User: The target is a type 11 methyltransferase: MKTPVVQQQYNQMAQDYDRRWQHYTHPTLRFLLDWADLHPDEQVLDVGCGTGELERFQLAVQPHQVIHGIDLAEAMIATARKKCASWPQVCFQVAKAEALPYADQTFDVILSASAFHYFPDPVAALIDMKRVLKPGGRIVILDWCRDFLWCRLCDLWLKWRDPAHHNCYTQQELASFFQQAGLQVNASQRKRFGFFWGLMIATAVKEVGIEDGSSMG
The starting minibinder is: LLEELKRELAEIFVDMTEDEGVQFLRDDFAQQAYTMGWSKEQTAKFEKLRDIFIEVGKEVVRERDRQ

Modelled complex:
Amino acid sequence: MKTPVVQQQYNQMAQDYDRRWQHYTHPTLRFLLDWADLHPDEQVLDVGCGTGELERFQLAVQPHQVIHGIDLAEAMIATARKKCASWPQVCFQVAKAEALPYADQTFDVILSASAFHYFPDPVAALIDMKRVLKPGGRIVILDWCRDFLWCRLCDLWLKWRDPAHHNCYTQQELASFFQQAGLQVNASQRKRFGFFWGLMIATAVKEVGIEDGSSMG
Amino acid sequence: LLEELKRELAEIFVDMTEDEGVQFLRDDFAQQAYTMGWSKEQTAKFEKLRDIFIEVGKEVVRERDRQ
């Protein structure tokens, strides 16, 4: 019950969400999907899926992709289910990022877009993502980046108004969270979607479990 | 702070005229204000900061074009 007011606010806003956010979600999600380079055979988990726009974009070009989406907000999930009802292989659930309702080693790829900064315990979330990820699978995080000046100023202002505000992270902090969760960062980039929209994207990989030590020295 | 702001504006404006840069910042700000649902009061406060960024961006372009 620690976030019932926040959950109700998201539920009330879900019907307006796509309209207000489209100028942000469309270019950022297309960038994420291009970066992630999903293959049709891969099973995908979307952590913090919101109203299912990522799923809608991917299923428009790969109609048989198996995608699962989770979010804390029931109204977001209800909207996503309705939006994506014509694709029976997509599944949406209300769940926490720190306690994913899936078996170990289920997914090839885990994506999270503009949601990671909300997770109360980012390392615990990444550890559970690692648990449900197959060996050799990857996690891709796209989120707001405090390395950009405007994002930093906005973050400071929000913290003044609400001391319980969760900070957006720097690129270095995200890399550190991956390392603490035992994931290897393979690629990372800061990416601007205008002056007032600064983001970061990073891919981290779960080891395959049997290593060829001869190539690493 | 000011040098960091100049660097970020230079990156954005690299292929823009001064007028294009000004319009870009106005449009980009307006998009963020709409997406975030800022009140009129919040928007007005951030507009003052946006206008400072616009003036710094003009100087960045003018300095670039002198070289």
Where do they meet?

Reply: The binder's three helices cover a hydrophobic patch of the target that includes L149, W150, F195, F196 and W197, bordered by R20, W21, H23, R152 and R192. All structures and outcomes here come from computed predictions, not measurements.

User: Binder L1 touches target L149, and binder L5 touches target L149 and F195. Do L to I at position 1 and L to P at position 5 tend to improve or spoil binding?

Reply: They tend to spoil predicted binding, so the starting design remains the current lead. I1 has no steady contact, and P5 loses target F195. Proline may disturb the first helix, though this pair doesn't isolate it.

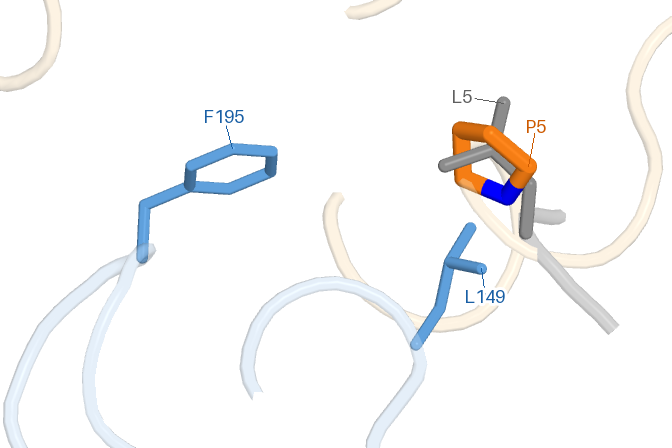
L to P at position 5, old side chain gray and new orange, with target L149 and F195 in blue. Each close-up shows one of several predicted models, with close polar atoms joined by dashes; the text goes by what most predictions agree on, which may be fewer bonds.

User: Binder E4 rests on target L149 and forms a salt bridge with target R152. What does E to D at position 4 do to the strength of the complex?

Reply: It is predicted to strengthen it, and this candidate becomes the current lead. D4 keeps both contacts, perhaps holding the charge with less flexibility, while contacts elsewhere shift.

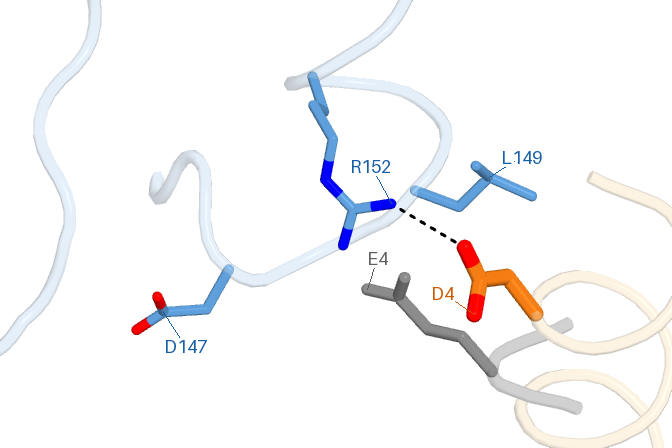
E to D at position 4, with target D147, L149 and R152.

User: Binder E8 touches target F148, hydrogen-bonds to the L149 backbone and pairs with R192; binder Q31 hydrogen-bonds to target H23. Is a candidate with E to Y at position 8 and Q to Y at position 31 predicted to bind more strongly?

Reply: No, it is predicted to bind far more weakly, with no reliable placement on the target. Losing the acid facing target R192 is a plausible cause, but either tyrosine could contribute.

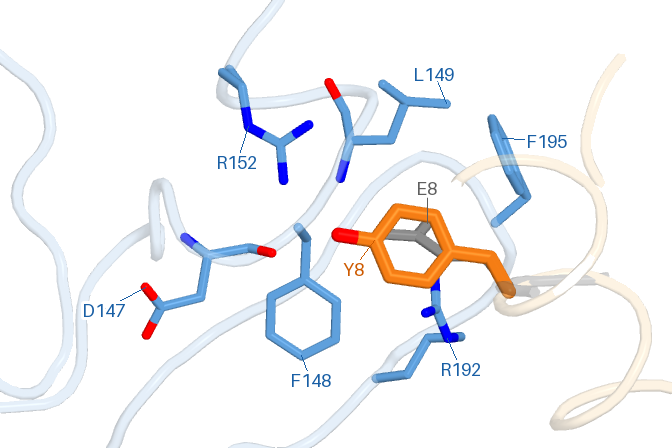
E to Y at position 8, overlaid on the earlier pose, with target F148, L149 and R192.

User: Binder F46 contacts target W150 and F196, and binder F53 contacts target F195. What happens to affinity with F to Y at both positions, 46 and 53?

Reply: Predicted affinity falls sharply. Y46 keeps target W150 but loses F196, while Y53 keeps target F195. Hydroxyl groups are costly to bury without a partner, which may matter at either position.

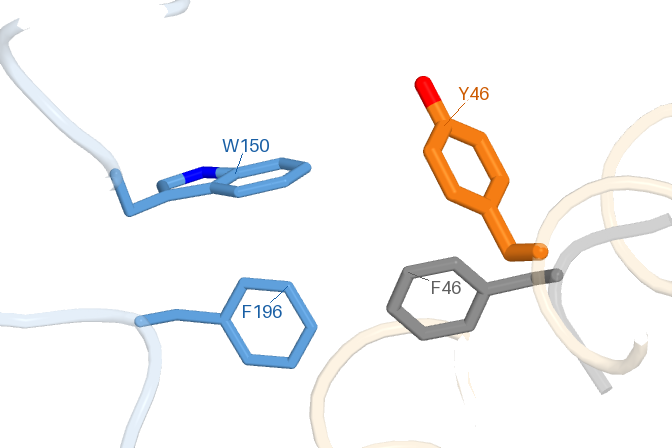
F to Y at position 46, with target W150 and F196.

User: What's the binding outcome of E to D at position 8, where glutamate engages target F148, L149 and R192?

Reply: A large predicted reduction. D8 retains the salt bridge to target R192 but loses F148 and L149, including the backbone hydrogen bond. Charge alone seems insufficient without glutamate's reach.

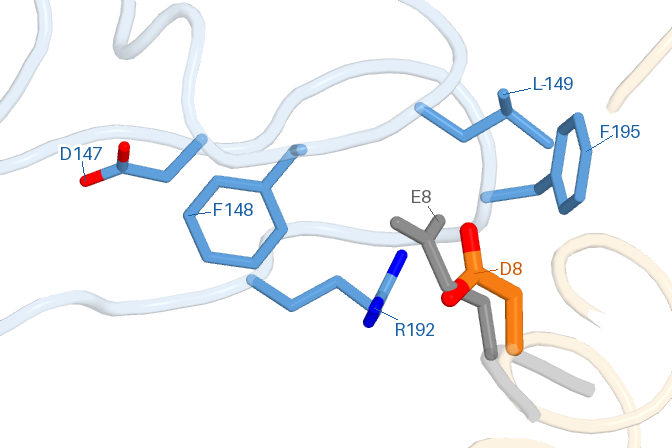
E to D at position 8, with target F148, L149 and R192.

User: Binder L5 lies against target L149 and F195. Does L to F at position 5 make a better binder than the current lead?

Reply: No, a much poorer one in the prediction. F5 meets target L149, W150 and L153 but leaves F195, and binder D4 loses its salt bridge. The ring probably shifts how the helix sits.

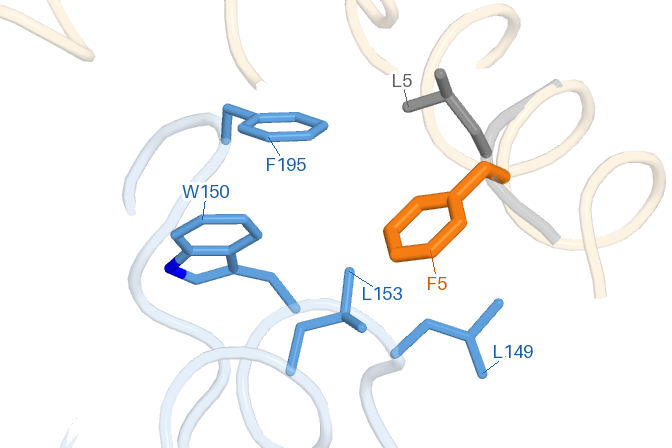
L to F at position 5, with target L149, W150, L153 and F195.

User: Binder T35 hydrogen-bonds with target R20 and touches W21. Does T to Y at position 35 tend to improve or spoil binding?

Reply: It is expected to spoil it badly. Y35 reaches target W21, H23, W197 and the Y24 backbone but gives up its bonds to R20, and binder M36 loses target W21. A small polar residue seems to fit this edge better.

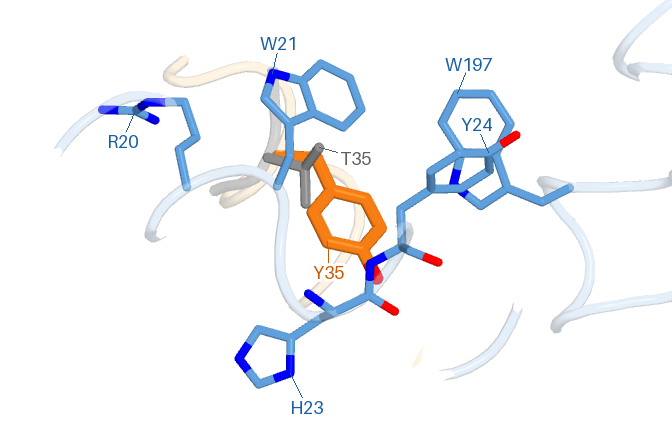
T to Y at position 35, with target R20, W21, H23, Y24 and W197.

User: Binder L9 touches target F195, and binder Q31 hydrogen-bonds to target H23. What do L to F at position 9 and Q to T at position 31 do to the complex's strength?

Reply: They strengthen it as modelled, and both join D4 in the current lead. F9 stays on target F195, while T31 touches target H23 without the hydrogen bond. Binder Y34 now reaches that histidine too. Aromatic packing may help, but neither replacement can be credited alone.

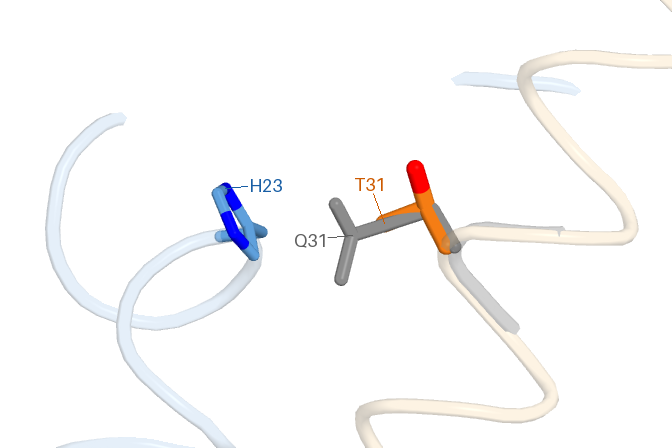
Q to T at position 31, with target H23.

User: Binder L1 now touches target L149 and L153. Is L to I at position 1 alone predicted to give stronger binding?

Reply: No, predicted binding is comparable, so the current lead stands. I1 keeps only target L153, suggesting this end tolerates some repacking.

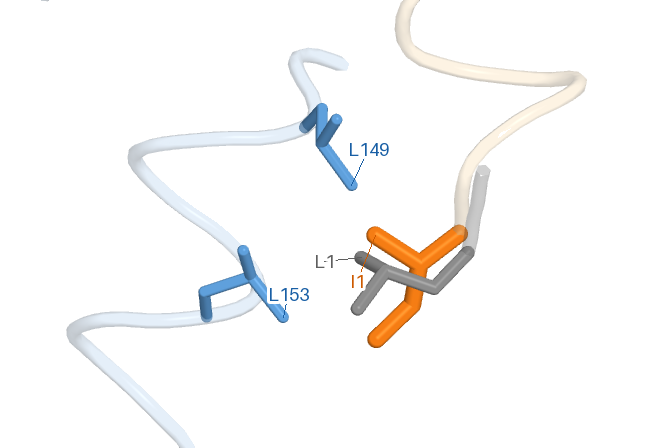
L to I at position 1, with target L149 and L153.

User: With binder L1 on target L149 and L153, and binder T31 on target H23, what happens to affinity after L to R at position 1 and T to V at position 31?

Reply: Computed affinity falls steeply, and no dependable arrangement emerges. Arginine may suit those target leucines poorly, though losing threonine's hydroxyl could also matter.

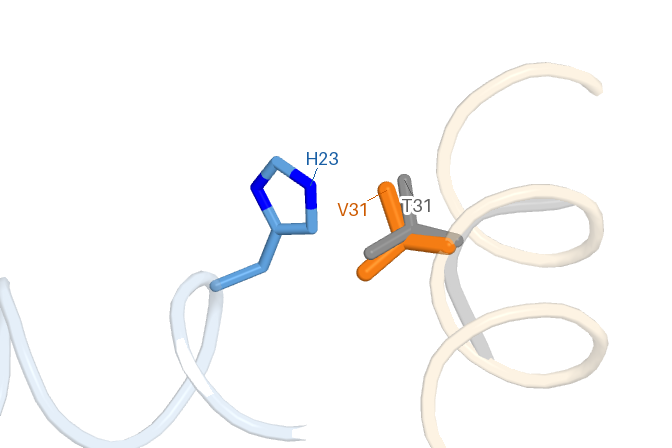
T to V at position 31, overlaid on the earlier pose, with target H23.

User: Binder M36 leans on target W21. What's the binding outcome of M to F at position 36?

Reply: A predicted reduction. F36 keeps target W21 and adds W197, so the contacts don't explain the loss.

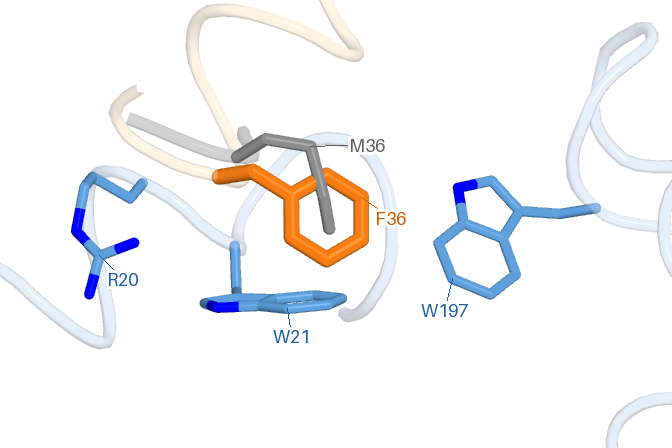
M to F at position 36, with target R20, W21 and W197.

User: Binder D4 engages target L149 and R152, binder Q32 touches target F196 and hydrogen-bonds to W197, and binder Q42 has no steady contact. Do D to E at position 4, Q to Y at position 32 and Q to E at position 42 make a better binder?

Reply: No, it is predicted to be on par with the current lead, which stays. E4 keeps the same partners, E42 makes no lasting contact, and Y32 hydrogen-bonds to target W150 while packing against W150, F196 and W197. Undoing the favorable D4 might mask a gain.

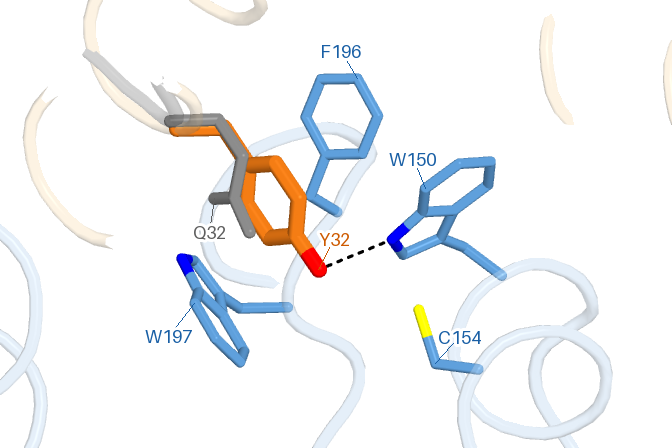
Q to Y at position 32, with target W150, F196 and W197.

User: Binder E8 still holds target L149 and R192. Does E to K at position 8 tend to improve or spoil binding?

Reply: It severely spoils predicted binding, leaving the binder's placement uncertain. Lysine probably repels target R192, which glutamate attracts.

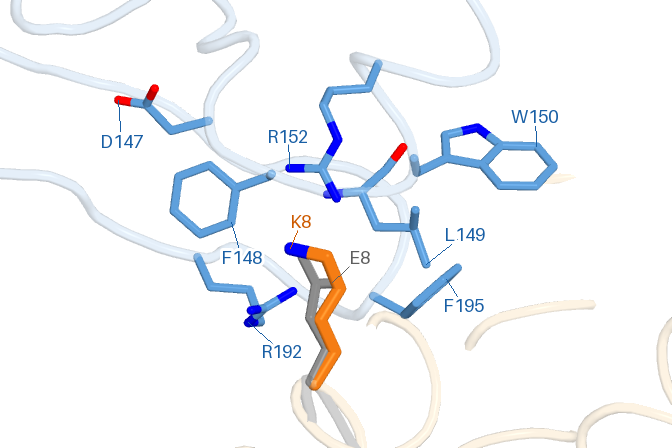
E to K at position 8, overlaid on the earlier pose, with target L149, R152 and R192.

User: Take that same E8, with binder Q32 on target F196 and W197 and binder F46 on target F196. What do E to M at position 8, Q to S at position 32 and F to I at position 46 do to the complex's strength?

Reply: They are predicted to weaken it greatly, and no trustworthy structure results. Losing glutamate fits the earlier setbacks at position 8, though the smaller residues at 32 and 46 may also leave gaps.

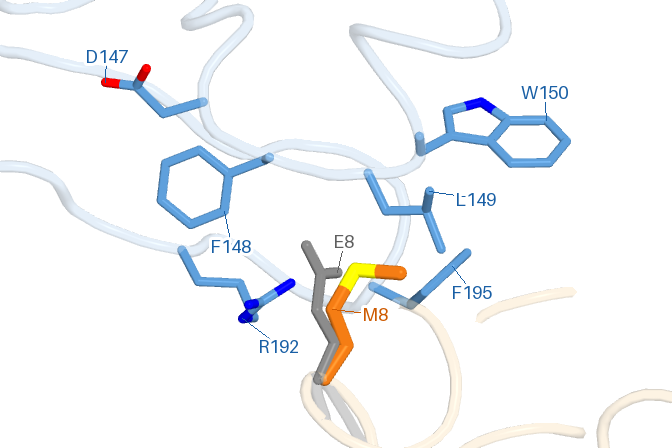
E to M at position 8, overlaid on the earlier pose, with target L149 and R192.

User: Binder L1 contacts target L149 and L153, binder Q32 contacts target F196 and W197, and binder W38 has no steady target partner. Are L to I at position 1, Q to Y at position 32 and W to F at position 38 predicted to give stronger binding?

Reply: Yes, predicted binding is stronger, and all three enter the current lead. I1 retains both leucine contacts, F38 stays off the interface, and Y32 again adds packing and a hydrogen bond to target W150. Binder M36 gains target W197. Tyrosine plausibly suits this aromatic patch, but its contribution isn't isolated.

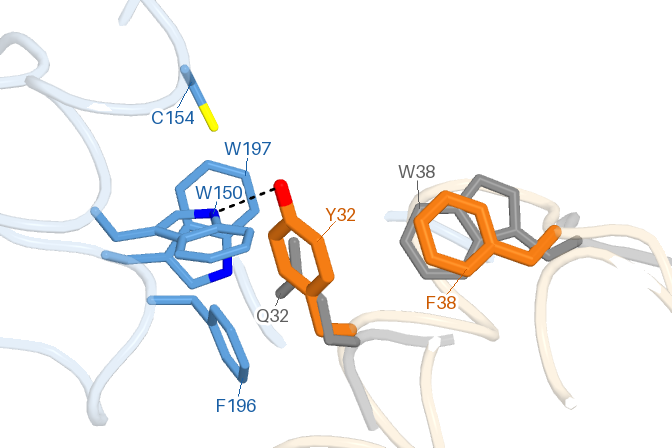
Q to Y at position 32 and W to F at position 38, with target W150, F196 and W197.

User: Binder F29 touches target F196, and binder Y32 spans target W150, F196 and W197. What happens to affinity with F to V at position 29 and Y to I at position 32?

Reply: Predicted affinity drops heavily, with no convincing docking. Smaller, branched side chains probably cover the target's rings poorly, and valine is also a weak helix former.

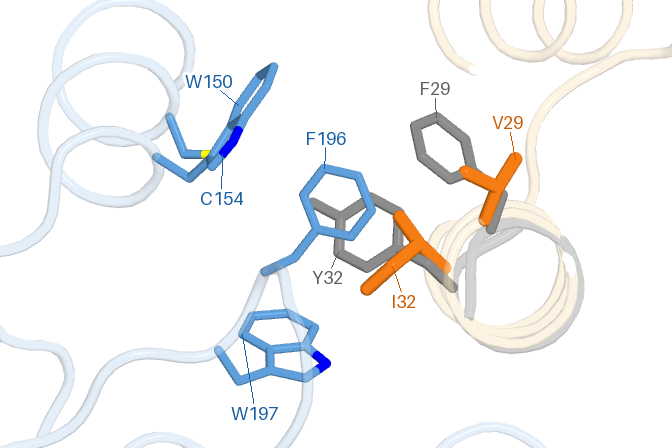
F to V at position 29 and Y to I at position 32, with target W150, F196 and W197.

User: Binder D28 hydrogen-bonds to the target F195 backbone and touches F196, binder G37 grazes target R20, and binder L49 meets target W150. What's the binding outcome of D to S at position 28, G to W at position 37 and L to M at position 49?

Reply: A computed reduction. W37 rests on target R20 and M49 keeps target W150, but S28 loses the backbone bond. Binder L5 leaves target F195, while binder E8 loses its packing and E11 its salt bridge with target R192. Those losses may outweigh new contacts elsewhere.

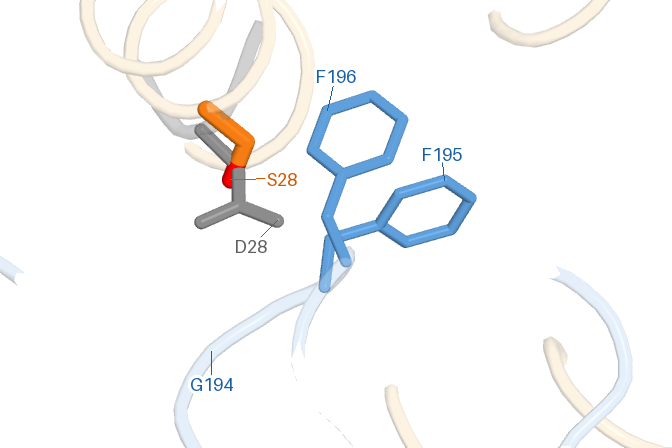
D to S at position 28, with target G194, F195 and F196.

User: With binder D28 on target F195 and F196, and binder T31 on target H23, do D to E at position 28 and T to R at position 31 make a better binder?

Reply: No, it is predicted to be poorer. E28 keeps the backbone bond and adds target G194, and R31 still touches target H23. Yet binder L5, E8 and E11 suffer the same losses as in the previous candidate, suggesting the first helix is displaced.

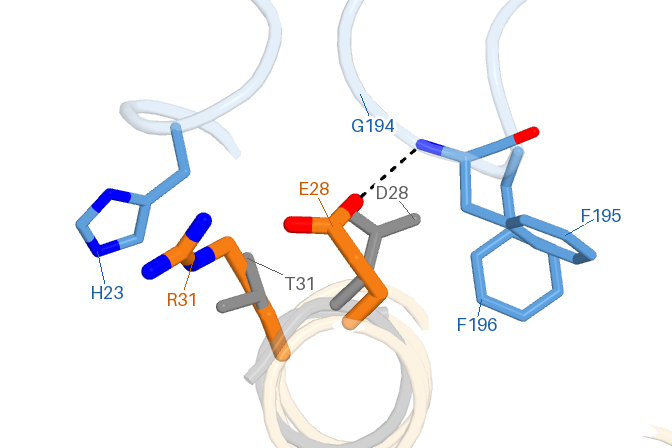
D to E at position 28 and T to R at position 31, with target H23, G194, F195 and F196.

User: Which design comes out best overall?

Reply: The one carrying I1, D4, F9, T31, Y32 and F38. Its interface is confidently modelled, and it is predicted to bind far better than the start: ILEDLKREFAEIFVDMTEDEGVQFLRDDFATYAYTMGFSKEQTAKFEKLRDIFIEVGKEVVRERDRQ

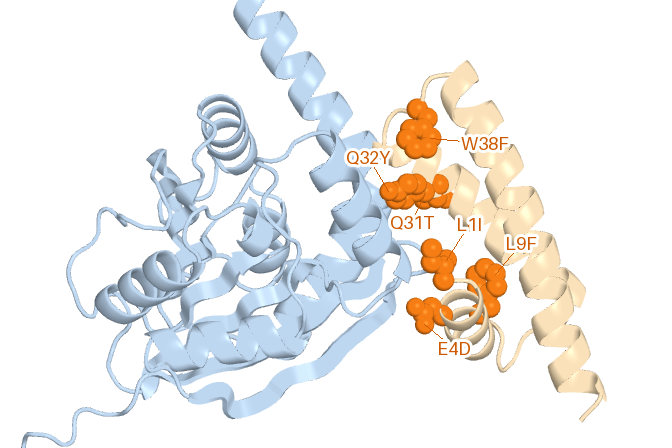
The final complex, target pale blue and binder pale orange, with side chains that differ from the start as orange spheres.

User: What does this target want from a binder?

Reply: The predictions favor a hydrophobic center with precisely placed acids around it. On the binder, that means glutamate at 8 to reach both target R192 and the L149 backbone, aspartate at 4 for target R152, and aspartate at 28 for the target F195 backbone.

Leucine at 5, phenylalanines at 9, 29, 46 and 53, and tyrosine at 32 cover the target's aromatic patch, though the evidence for these binder rings comes from combined replacements. Threonine at 35 and methionine at 36 suit the edge at target R20 and W21, while position 1 accepts leucine or isoleucine.

The predictions disfavor shortening or reversing the acid at 8, phenylalanine at 5 or 36, and tyrosine at 35. They also caution against proline in the first helix, paired tyrosines at 46 and 53, and shrinking 29 and 32 together. Touching more of the target is not enough, especially when established contacts are lost in exchange.